# Shaping a nanobody against a DUF5666 domain

The surface this nanobody covers, on a DUF5666 domain-containing protein from Xanthomonadaceae, combines a short helix, a patch of strands and the loops around them. It offers both nonpolar side chains and charged groups.

Target sequence: MALAVAGCATTAGAPLAAGAQAAVEGTVVSVDTQPWTYDGHAVVEIDTRGHGRMAVHLPARWNLCKAPPVEVEALAVGMPVRAVGTVGAEGEMMVCESETHRLVPVD

Starting nanobody: EVQLVESGGGLVQPGRSLTLSCAASGFTVSDYINGWYRQAPGKQRELVAAIRDGRTYYADSVKGRFTISRDNAKNSIYLQMNSLRPEDTALYYCAARDVGFLRVYYWGQGTQVTVSS

Modelled complex:
């Protein structure tokens, strides 16, 4: 599909398809390890460029993910980051099922 | 109906071994992350070992002594427990869960392991 939504086209903001891999950049809004630590997920919310607020799920290592571990303690509110993961329901992403999945600071 | 049934617990002396078994019905174990958890009196339930697609995880307190395995043909999960210590005394639960955003769990009823002289 072309960008031909007449007069209103932006190159950012195309919907992310559930189940697809995506790469997004944004700014950390919150880092929440408390409710999910014992059950295996941390959740980092980011304000993305073009895809709104996303909740990035970071399963703990006992979930046996293919992705490299994310250093959650190194993430802070306001930090610019890049996330690569599998898109879930609206506003969700999971960093787990591929060696290319990540959530890392950017310059 | 989904069920997980543990067996193999008992009273053993320190230094001995036990094998725990977990038979699953109503679902296919290989579609899930499978794990063994334990809960000692007055403590929170803790993950002991997990297995997924040939990859394994062990808690530091059991690494080198316990081995998790899965037999997909028997739809069963096992925990081999060697060199048992009194601090391994707990109720041991088998669990299966997906890796999805909702993280649904299925739990067994547990089998008691008591390690004491």
């Amino acid at each position: 599909m072309a960008l031909a939504v007449a007069g209103c086209a932006t190159t950012a903001g195309a919907p992310l398809a559930a189940g697809a891999q995506a790469a997004v950049e944004g700014t950390v809004v919150s880092v929440d390890t408390q409710p999910w630590t014992y059950d295996g997920h941390a959740v980092v919310e980011i304000d993305t460029r073009g895809h709104g607020r996303m909740a990035v799920h970071l399963p703990a290592r006992w979930n046996l993910c293919k992705a490299p571990p994310v250093e959650v303690e190194a993430l802070a509110v306001g930090m610019p980051v890049r996330a690569v993961g599998t898109v879930g329901a609206e506003g969700e992403m999971m960093v787990c099922e591929s060696e290319t999945h990540r959530l890392v600071p950017v310059d | 109906e989904v069920q997980l049934v543990e067996s193999g617990g008992g009273l053993v002396q320190p230094g001995r071994s036990l094998t725990l078994s977990c038979a699953a019905s109503g679902f296919t174990v290989s579609d899930y992350i499978n794990g063994w958890y334990r809960q000692a009196p007055g403590k929170q339930r803790e993950l002991v070992a997990a297995i997924r697609d040939g990859r394994t995880y062990y808690a530091d307190s059991v690494k080198g002594r316990f081995t998790i395995s899965r037999d997909n043909a028997k739809n069963s999960i096992y925990l081999q427990m060697n060199s048992l210590r009194p601090e391994d005394t707990a109720l041991y639960y088998c669990a299966a869960r997906d890796v999805g955003f909702l993280r649904v769990y299925y739990w067994g009823q547990g089998t008691q392991v008591t390690v004491s002289s």

Residues are numbered sequentially along each chain, not by an antibody scheme. At the start, the binder's CDR2 loop meets the target around Arg61 to Leu64, while CDR3 reaches strand residues such as target His41, His57 and Met94. All structures and outcomes here are computed predictions, plausible but untested by experiment.

## 1. Position 102

What does arginine in place of Leu102, in the binder's CDR3, do?

Result: Predicted binding is improved, and this mutant becomes the running best. Neither side chain holds a lasting target contact, so the effect may be indirect. Elsewhere, binder Arg97 gains a salt bridge to target Asp39, while binder Arg55 stops resting against target Leu64.

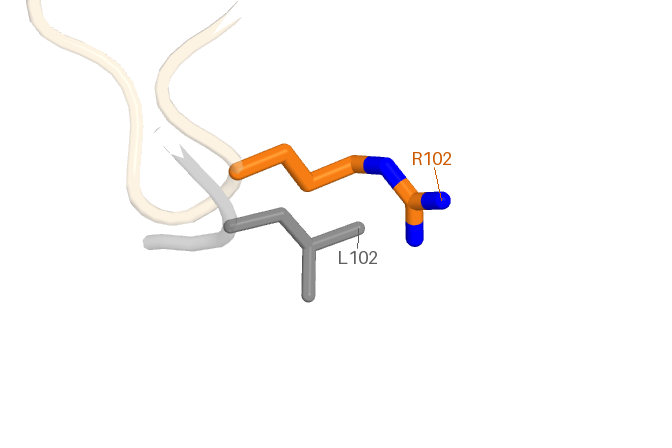
Arginine (orange) in place of Leu102 (gray), with target residues, otherwise blue, too distant to draw. Only one of the repeated predictions is pictured each time, with dashes for its possible hydrogen bonds; the text goes by what most predictions agree on, which may be fewer bonds.

## 2. Positions 52 and 101

How does the binder fare with lysine in place of Arg52 in CDR2 and tyrosine in place of Phe101 in CDR3?

Result: Predicted affinity falls, so neither swap stays. Lysine keeps contact with target Leu64 but loses the salt bridge to target Glu97. Tyrosine hydrogen-bonds to the backbone of target Met94 but gives up Met93. Either loss could matter.

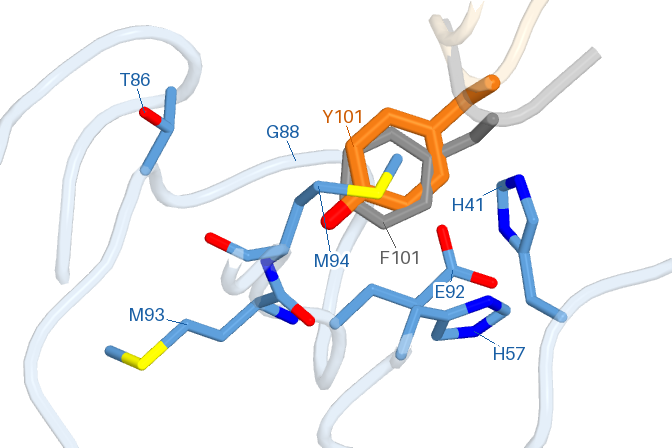
Tyrosine in place of Phe101, with target His57, Met93 and Met94.

## 3. Positions 55 and 101

What about methionine in place of Arg55 in CDR2, with leucine in place of Phe101?

Result: Predicted binding is reduced, and the running best stands. Arginine bonds to the backbone of target Cys65, and phenylalanine lies against target His57, Gly88, Glu92, Met93 and Met94. The mutant cannot be placed reliably, so its contacts are unknown.

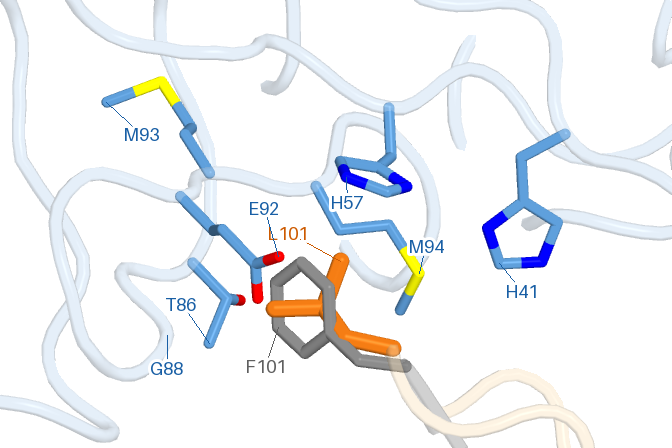
Leucine in place of Phe101, with target His57, Gly88 and Met94.

## 4. Positions 52, 97 and 101

Suppose the binder takes lysine in place of Arg52, tyrosine in place of Arg97 in CDR3 and leucine in place of Phe101. What follows?

Result: Predicted affinity falls sharply, and the mutant is discarded. The swaps remove the arginines that pair with target Glu97 and Asp39, along with the ring on the strand patch. The new binding geometry is too uncertain to apportion blame.

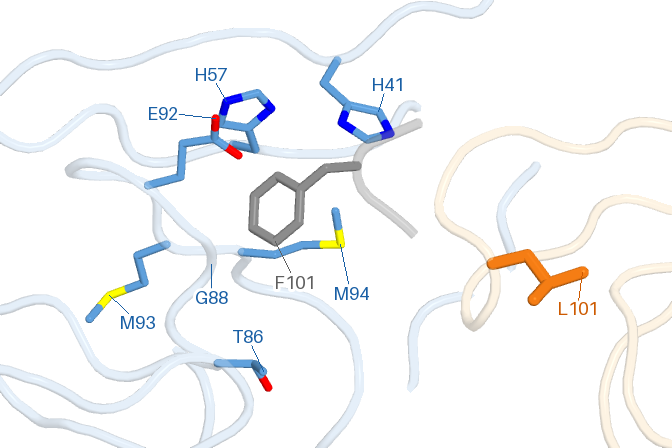
Leucine in place of Phe101, overlaid on the earlier design's pose, with target His57 and Met94.

## 5. Positions 54, 99 and 103

What comes of aspartate in place of Gly54 in CDR2, plus threonine in place of Val99 and isoleucine in place of Arg103 in CDR3?

Result: The trio is predicted to stabilize the complex and is carried forward. Isoleucine trades arginine's salt bridge and hydrogen bonds at target Asp39 and His41 for packing against Gly40 and His41, while binder Arg97 picks up the backbone of target Asp39. Position 54 has no persistent contact and position 99 only grazes the target, before and after. No single swap can claim the gain.

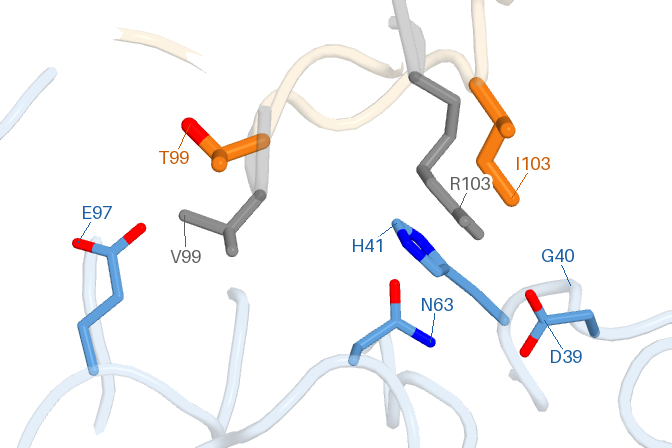
Isoleucine in place of Arg103 and threonine in place of Val99, with target Asp39, Gly40, His41 and Glu97.

## 6. Positions 55 and 101

On this new background, how do methionine in place of Arg55 and leucine in place of Phe101 behave?

Result: Predicted binding is greatly reduced, and both are dropped. Methionine still touches target Leu64 but loses the hydrogen bond to its backbone and the contact with Lys66. Leucine misses target Met93. Removing a positive charge near target Lys66 apparently does not compensate.

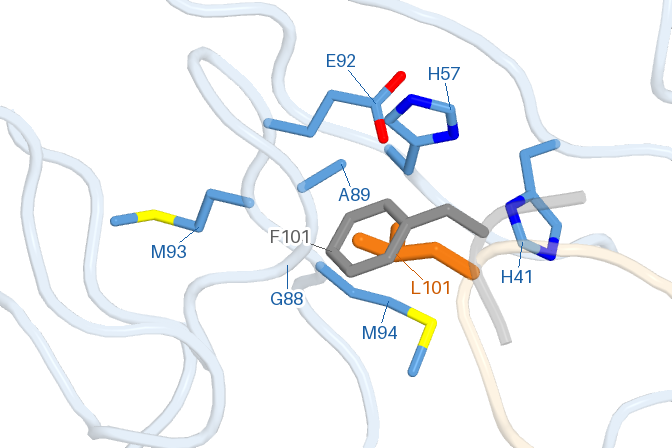
Leucine in place of Phe101, with target Glu92, Met93 and Met94.

## 7. Positions 99 and 103

What happens with isoleucine in place of Thr99 and serine in place of Ile103?

Result: Predicted affinity falls, leaving the running best as it is. Small, polar serine loses the packing against target Gly40 and only brushes His41, a plausible cause, while position 99 remains marginal. Binder Tyr37 gains a hydrogen bond to target Asp39, seemingly too little in return.

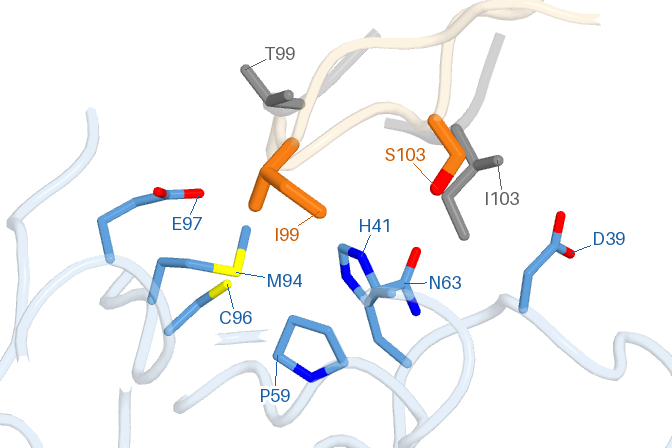
Serine in place of Ile103 and isoleucine in place of Thr99, with target His41 and Glu97.

## 8. Positions 55 and 101

Where do isoleucine in place of Arg55 and tyrosine in place of Phe101 lead?

Result: The pair is predicted to destabilize the complex severely and is rejected. Isoleucine's side chain cannot donate arginine's hydrogen bond to the backbone of target Leu64, but without a dependable pose that explanation is tentative.

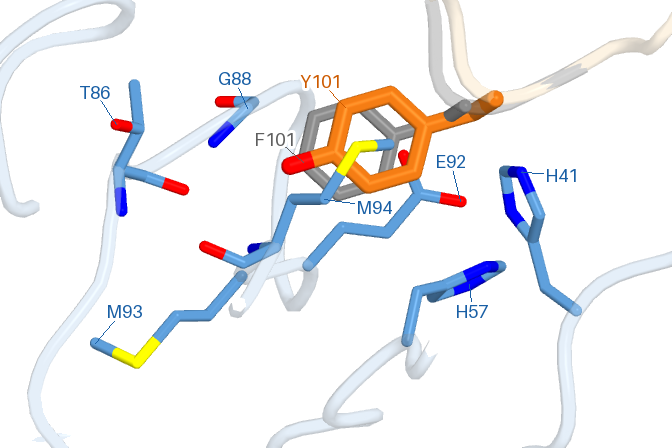
Tyrosine in place of Phe101, with target His57, Glu92 and Met94.

## 9. Position 57

How does CDR2 respond to leucine in place of Tyr57?

Result: Predicted affinity rises, and leucine joins the running best. Where tyrosine rests on target Trp62 alone, leucine also meets Arg61 and Leu64. A branched aliphatic side chain seems to fit around the helix better than a flat ring.

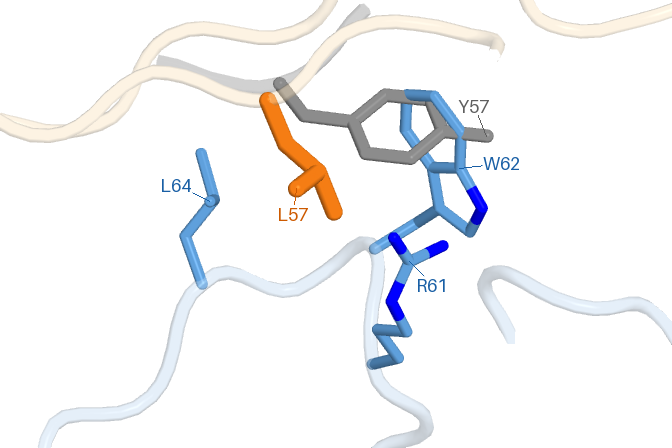
Leucine in place of Tyr57, with target Arg61, Trp62 and Leu64.

## 10. Positions 55, 101 and 102

What would you expect from lysine in place of Arg55, leucine in place of Phe101 and tyrosine in place of Arg102?

Result: Predicted affinity falls steeply, and none is kept. Lysine loses the hydrogen bond to the backbone of target Leu64, leucine merely skims the strand patch, and position 102 still lacks a stable partner. The loosening spreads: binder Leu57, Ile103 and Tyr105 lose contacts with target Leu64, Gly40 and Asp39, respectively.

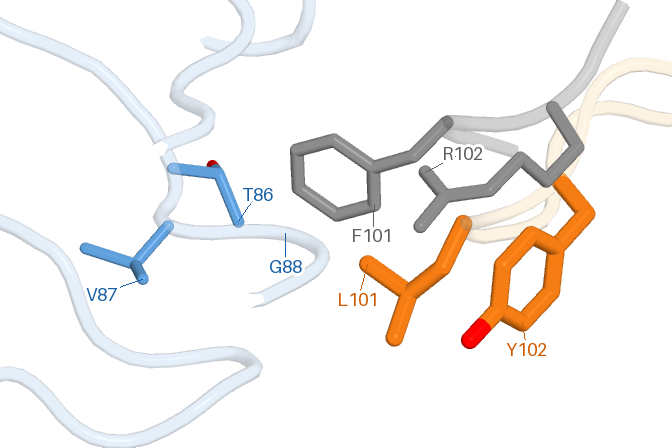
Leucine in place of Phe101 and tyrosine in place of Arg102, with the old binder overlaid on the new pose, beside target Thr86, Val87 and Gly88.

## 11. Position 59

What is the effect of tyrosine in place of Ala59 in CDR2?

Result: Predicted binding is essentially unchanged, so alanine stays. The ring leans on target Trp62, which alanine hardly reaches, yet the added contact brings no evident benefit.

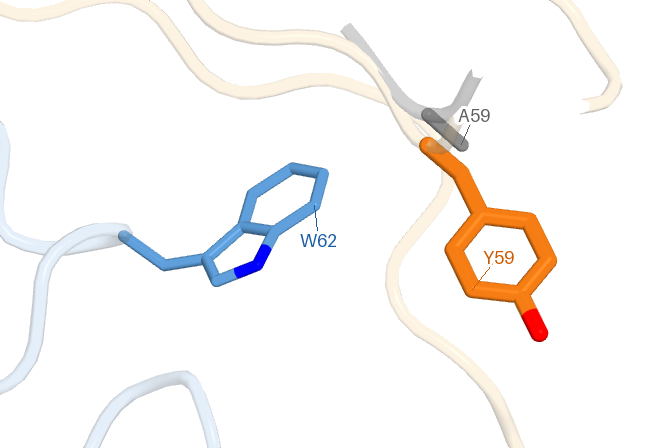
Tyrosine in place of Ala59, with target Trp62.

## 12. Position 52

What does lysine in place of Arg52 do by itself?

Result: It is predicted to destabilize the complex, and arginine remains. Contact with target Leu64 survives, but the salt bridge to target Glu97 and the hydrogen bond to the Asn63 backbone vanish. Arginine's longer, forked side chain probably spans partners that lysine cannot, despite their equal charge.

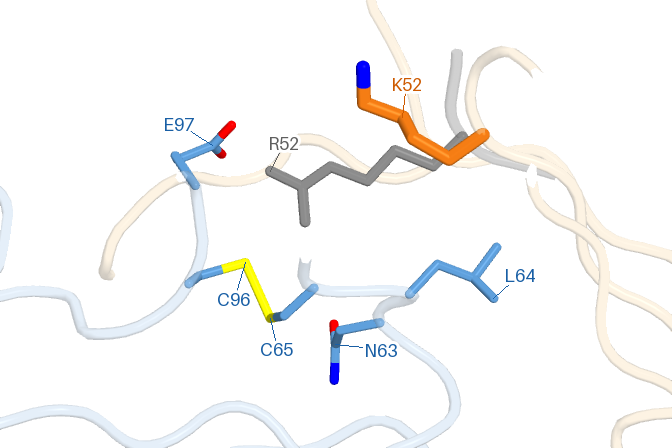
Lysine in place of Arg52, with target Asn63, Leu64 and Glu97.

## 13. Position 101

And valine in place of Phe101?

Result: Predicted binding is reduced, so phenylalanine is retained. Valine keeps target His57, Glu92 and Met94 but loses Gly88 and Met93, suggesting it is too small to cover the patch.

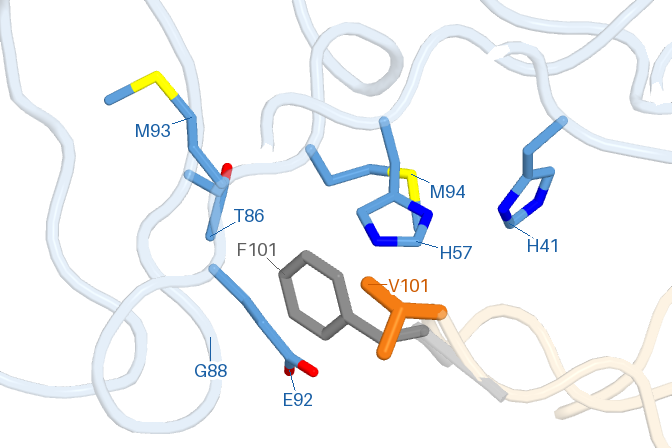
Valine in place of Phe101, with target His57, Gly88 and Met93.

## 14. Positions 97 and 98

How does CDR3 take lysine in place of Arg97 and threonine in place of Asp98?

Result: Predicted binding is improved, and both swaps enter the running best. Lysine repeats arginine's hydrogen bonds to target Asn63 and the Asp39 backbone, and neither residue at 98 engages the target consistently. The contacts do not explain this gain.

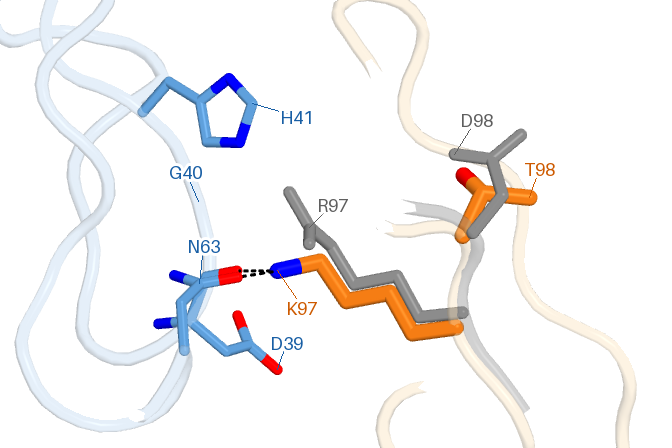
Lysine in place of Arg97 and threonine in place of Asp98, with target Asp39 and Asn63.

## 15. Position 57

What if the binder has phenylalanine in place of Leu57?

Result: Predicted affinity falls, and leucine stays. The ring meets target Arg61 and Trp62 but, like tyrosine, misses Leu64, which again points to shape. Binder Leu47 also loses its hold on target Tyr38.

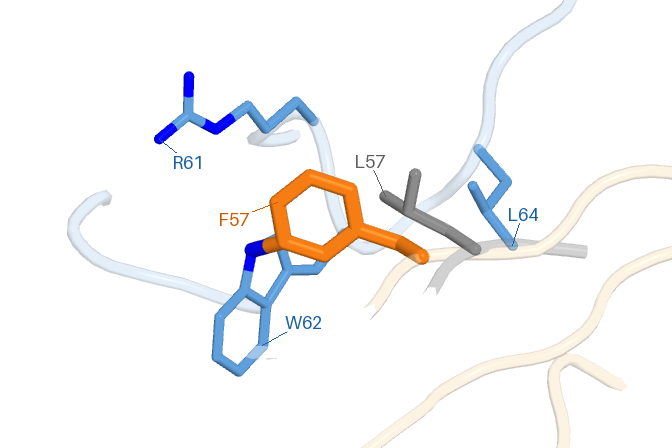
Phenylalanine in place of Leu57, with target Arg61, Trp62 and Leu64.

## 16. Position 50

How about leucine in place of Ala50 in CDR2?

Result: Predicted affinity holds about level, and the swap is not adopted. Both residues touch target Trp62. Binder Tyr37 and Leu47 lose their contacts with target Asp39 and Tyr38, at no apparent net cost.

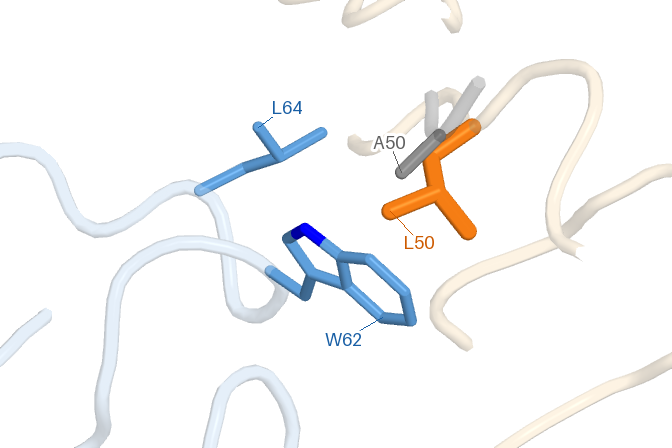
Leucine in place of Ala50, with target Trp62 and Leu64.

## 17. Position 57

What does isoleucine in place of Leu57 bring?

Result: Predicted binding is about the same, so the running best keeps leucine. Both isomers contact target Arg61, Trp62 and Leu64, suggesting that the position of the branch matters little.

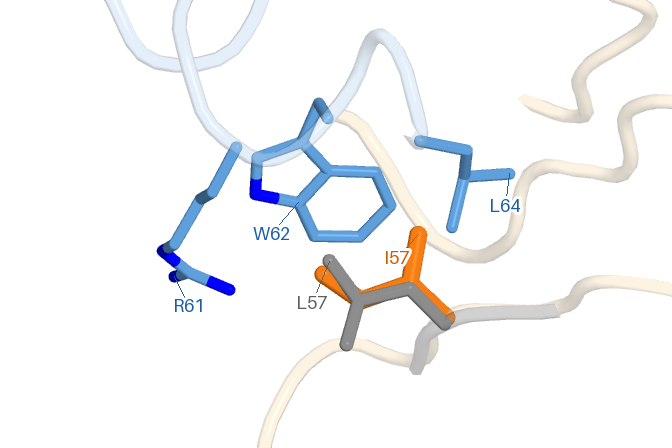
Isoleucine in place of Leu57, with target Arg61, Trp62 and Leu64.

## 18. Position 58

What follows from glutamine in place of Tyr58 in CDR2?

Result: The swap leaves predicted binding much as it is and is set aside. Either side chain only brushes target Trp62, so there is probably little to gain or lose.

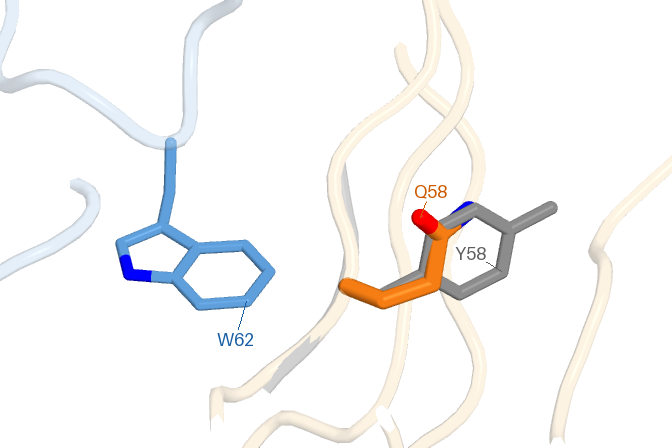
Glutamine in place of Tyr58, with target Trp62.

## What this target wants

The overall best is mutant 14, which differs from the start by Asp54, Leu57, Lys97, Thr98, Thr99, Arg102 and Ile103. Its predicted binding is greatly improved, and its interface is modelled with confidence.

Final nanobody: EVQLVESGGGLVQPGRSLTLSCAASGFTVSDYINGWYRQAPGKQRELVAAIRDDRTLYADSVKGRFTISRDNAKNSIYLQMNSLRPEDTALYYCAAKTTGFRIVYYWGQGTQVTVSS

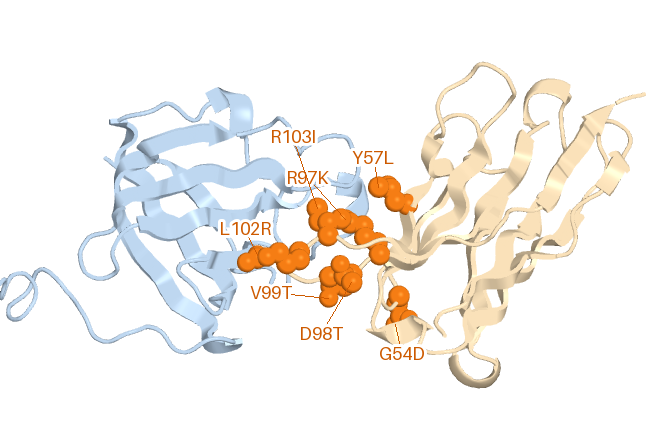
The final complex, with the target pale blue, the binder pale orange and side chains that differ from the start as orange spheres.

Around the helix, the predictions favor arginine at binder position 52, linking target Asn63 and Glu97, and leucine or isoleucine at 57, against target Arg61, Trp62 and Leu64. On the strands, they favor the broad ring of binder Phe101. Keeping binder Arg55 for its bond to the target backbone looks prudent, although every swap there comes with one at 101.

Near target Asp39 to His41, the favored design has a hydrogen-bond donor, lysine, at binder position 97 and a nonpolar isoleucine at 103, each supported only by combined swaps. Binder Arg102 helps on its own and, in the final model, forms a salt bridge with target Glu92.

The predictions argue against lysine at binder position 52, aromatic rings at 57 and a side chain as small as valine at 101. Extra bulk at 50 or 59 offers no predicted reward.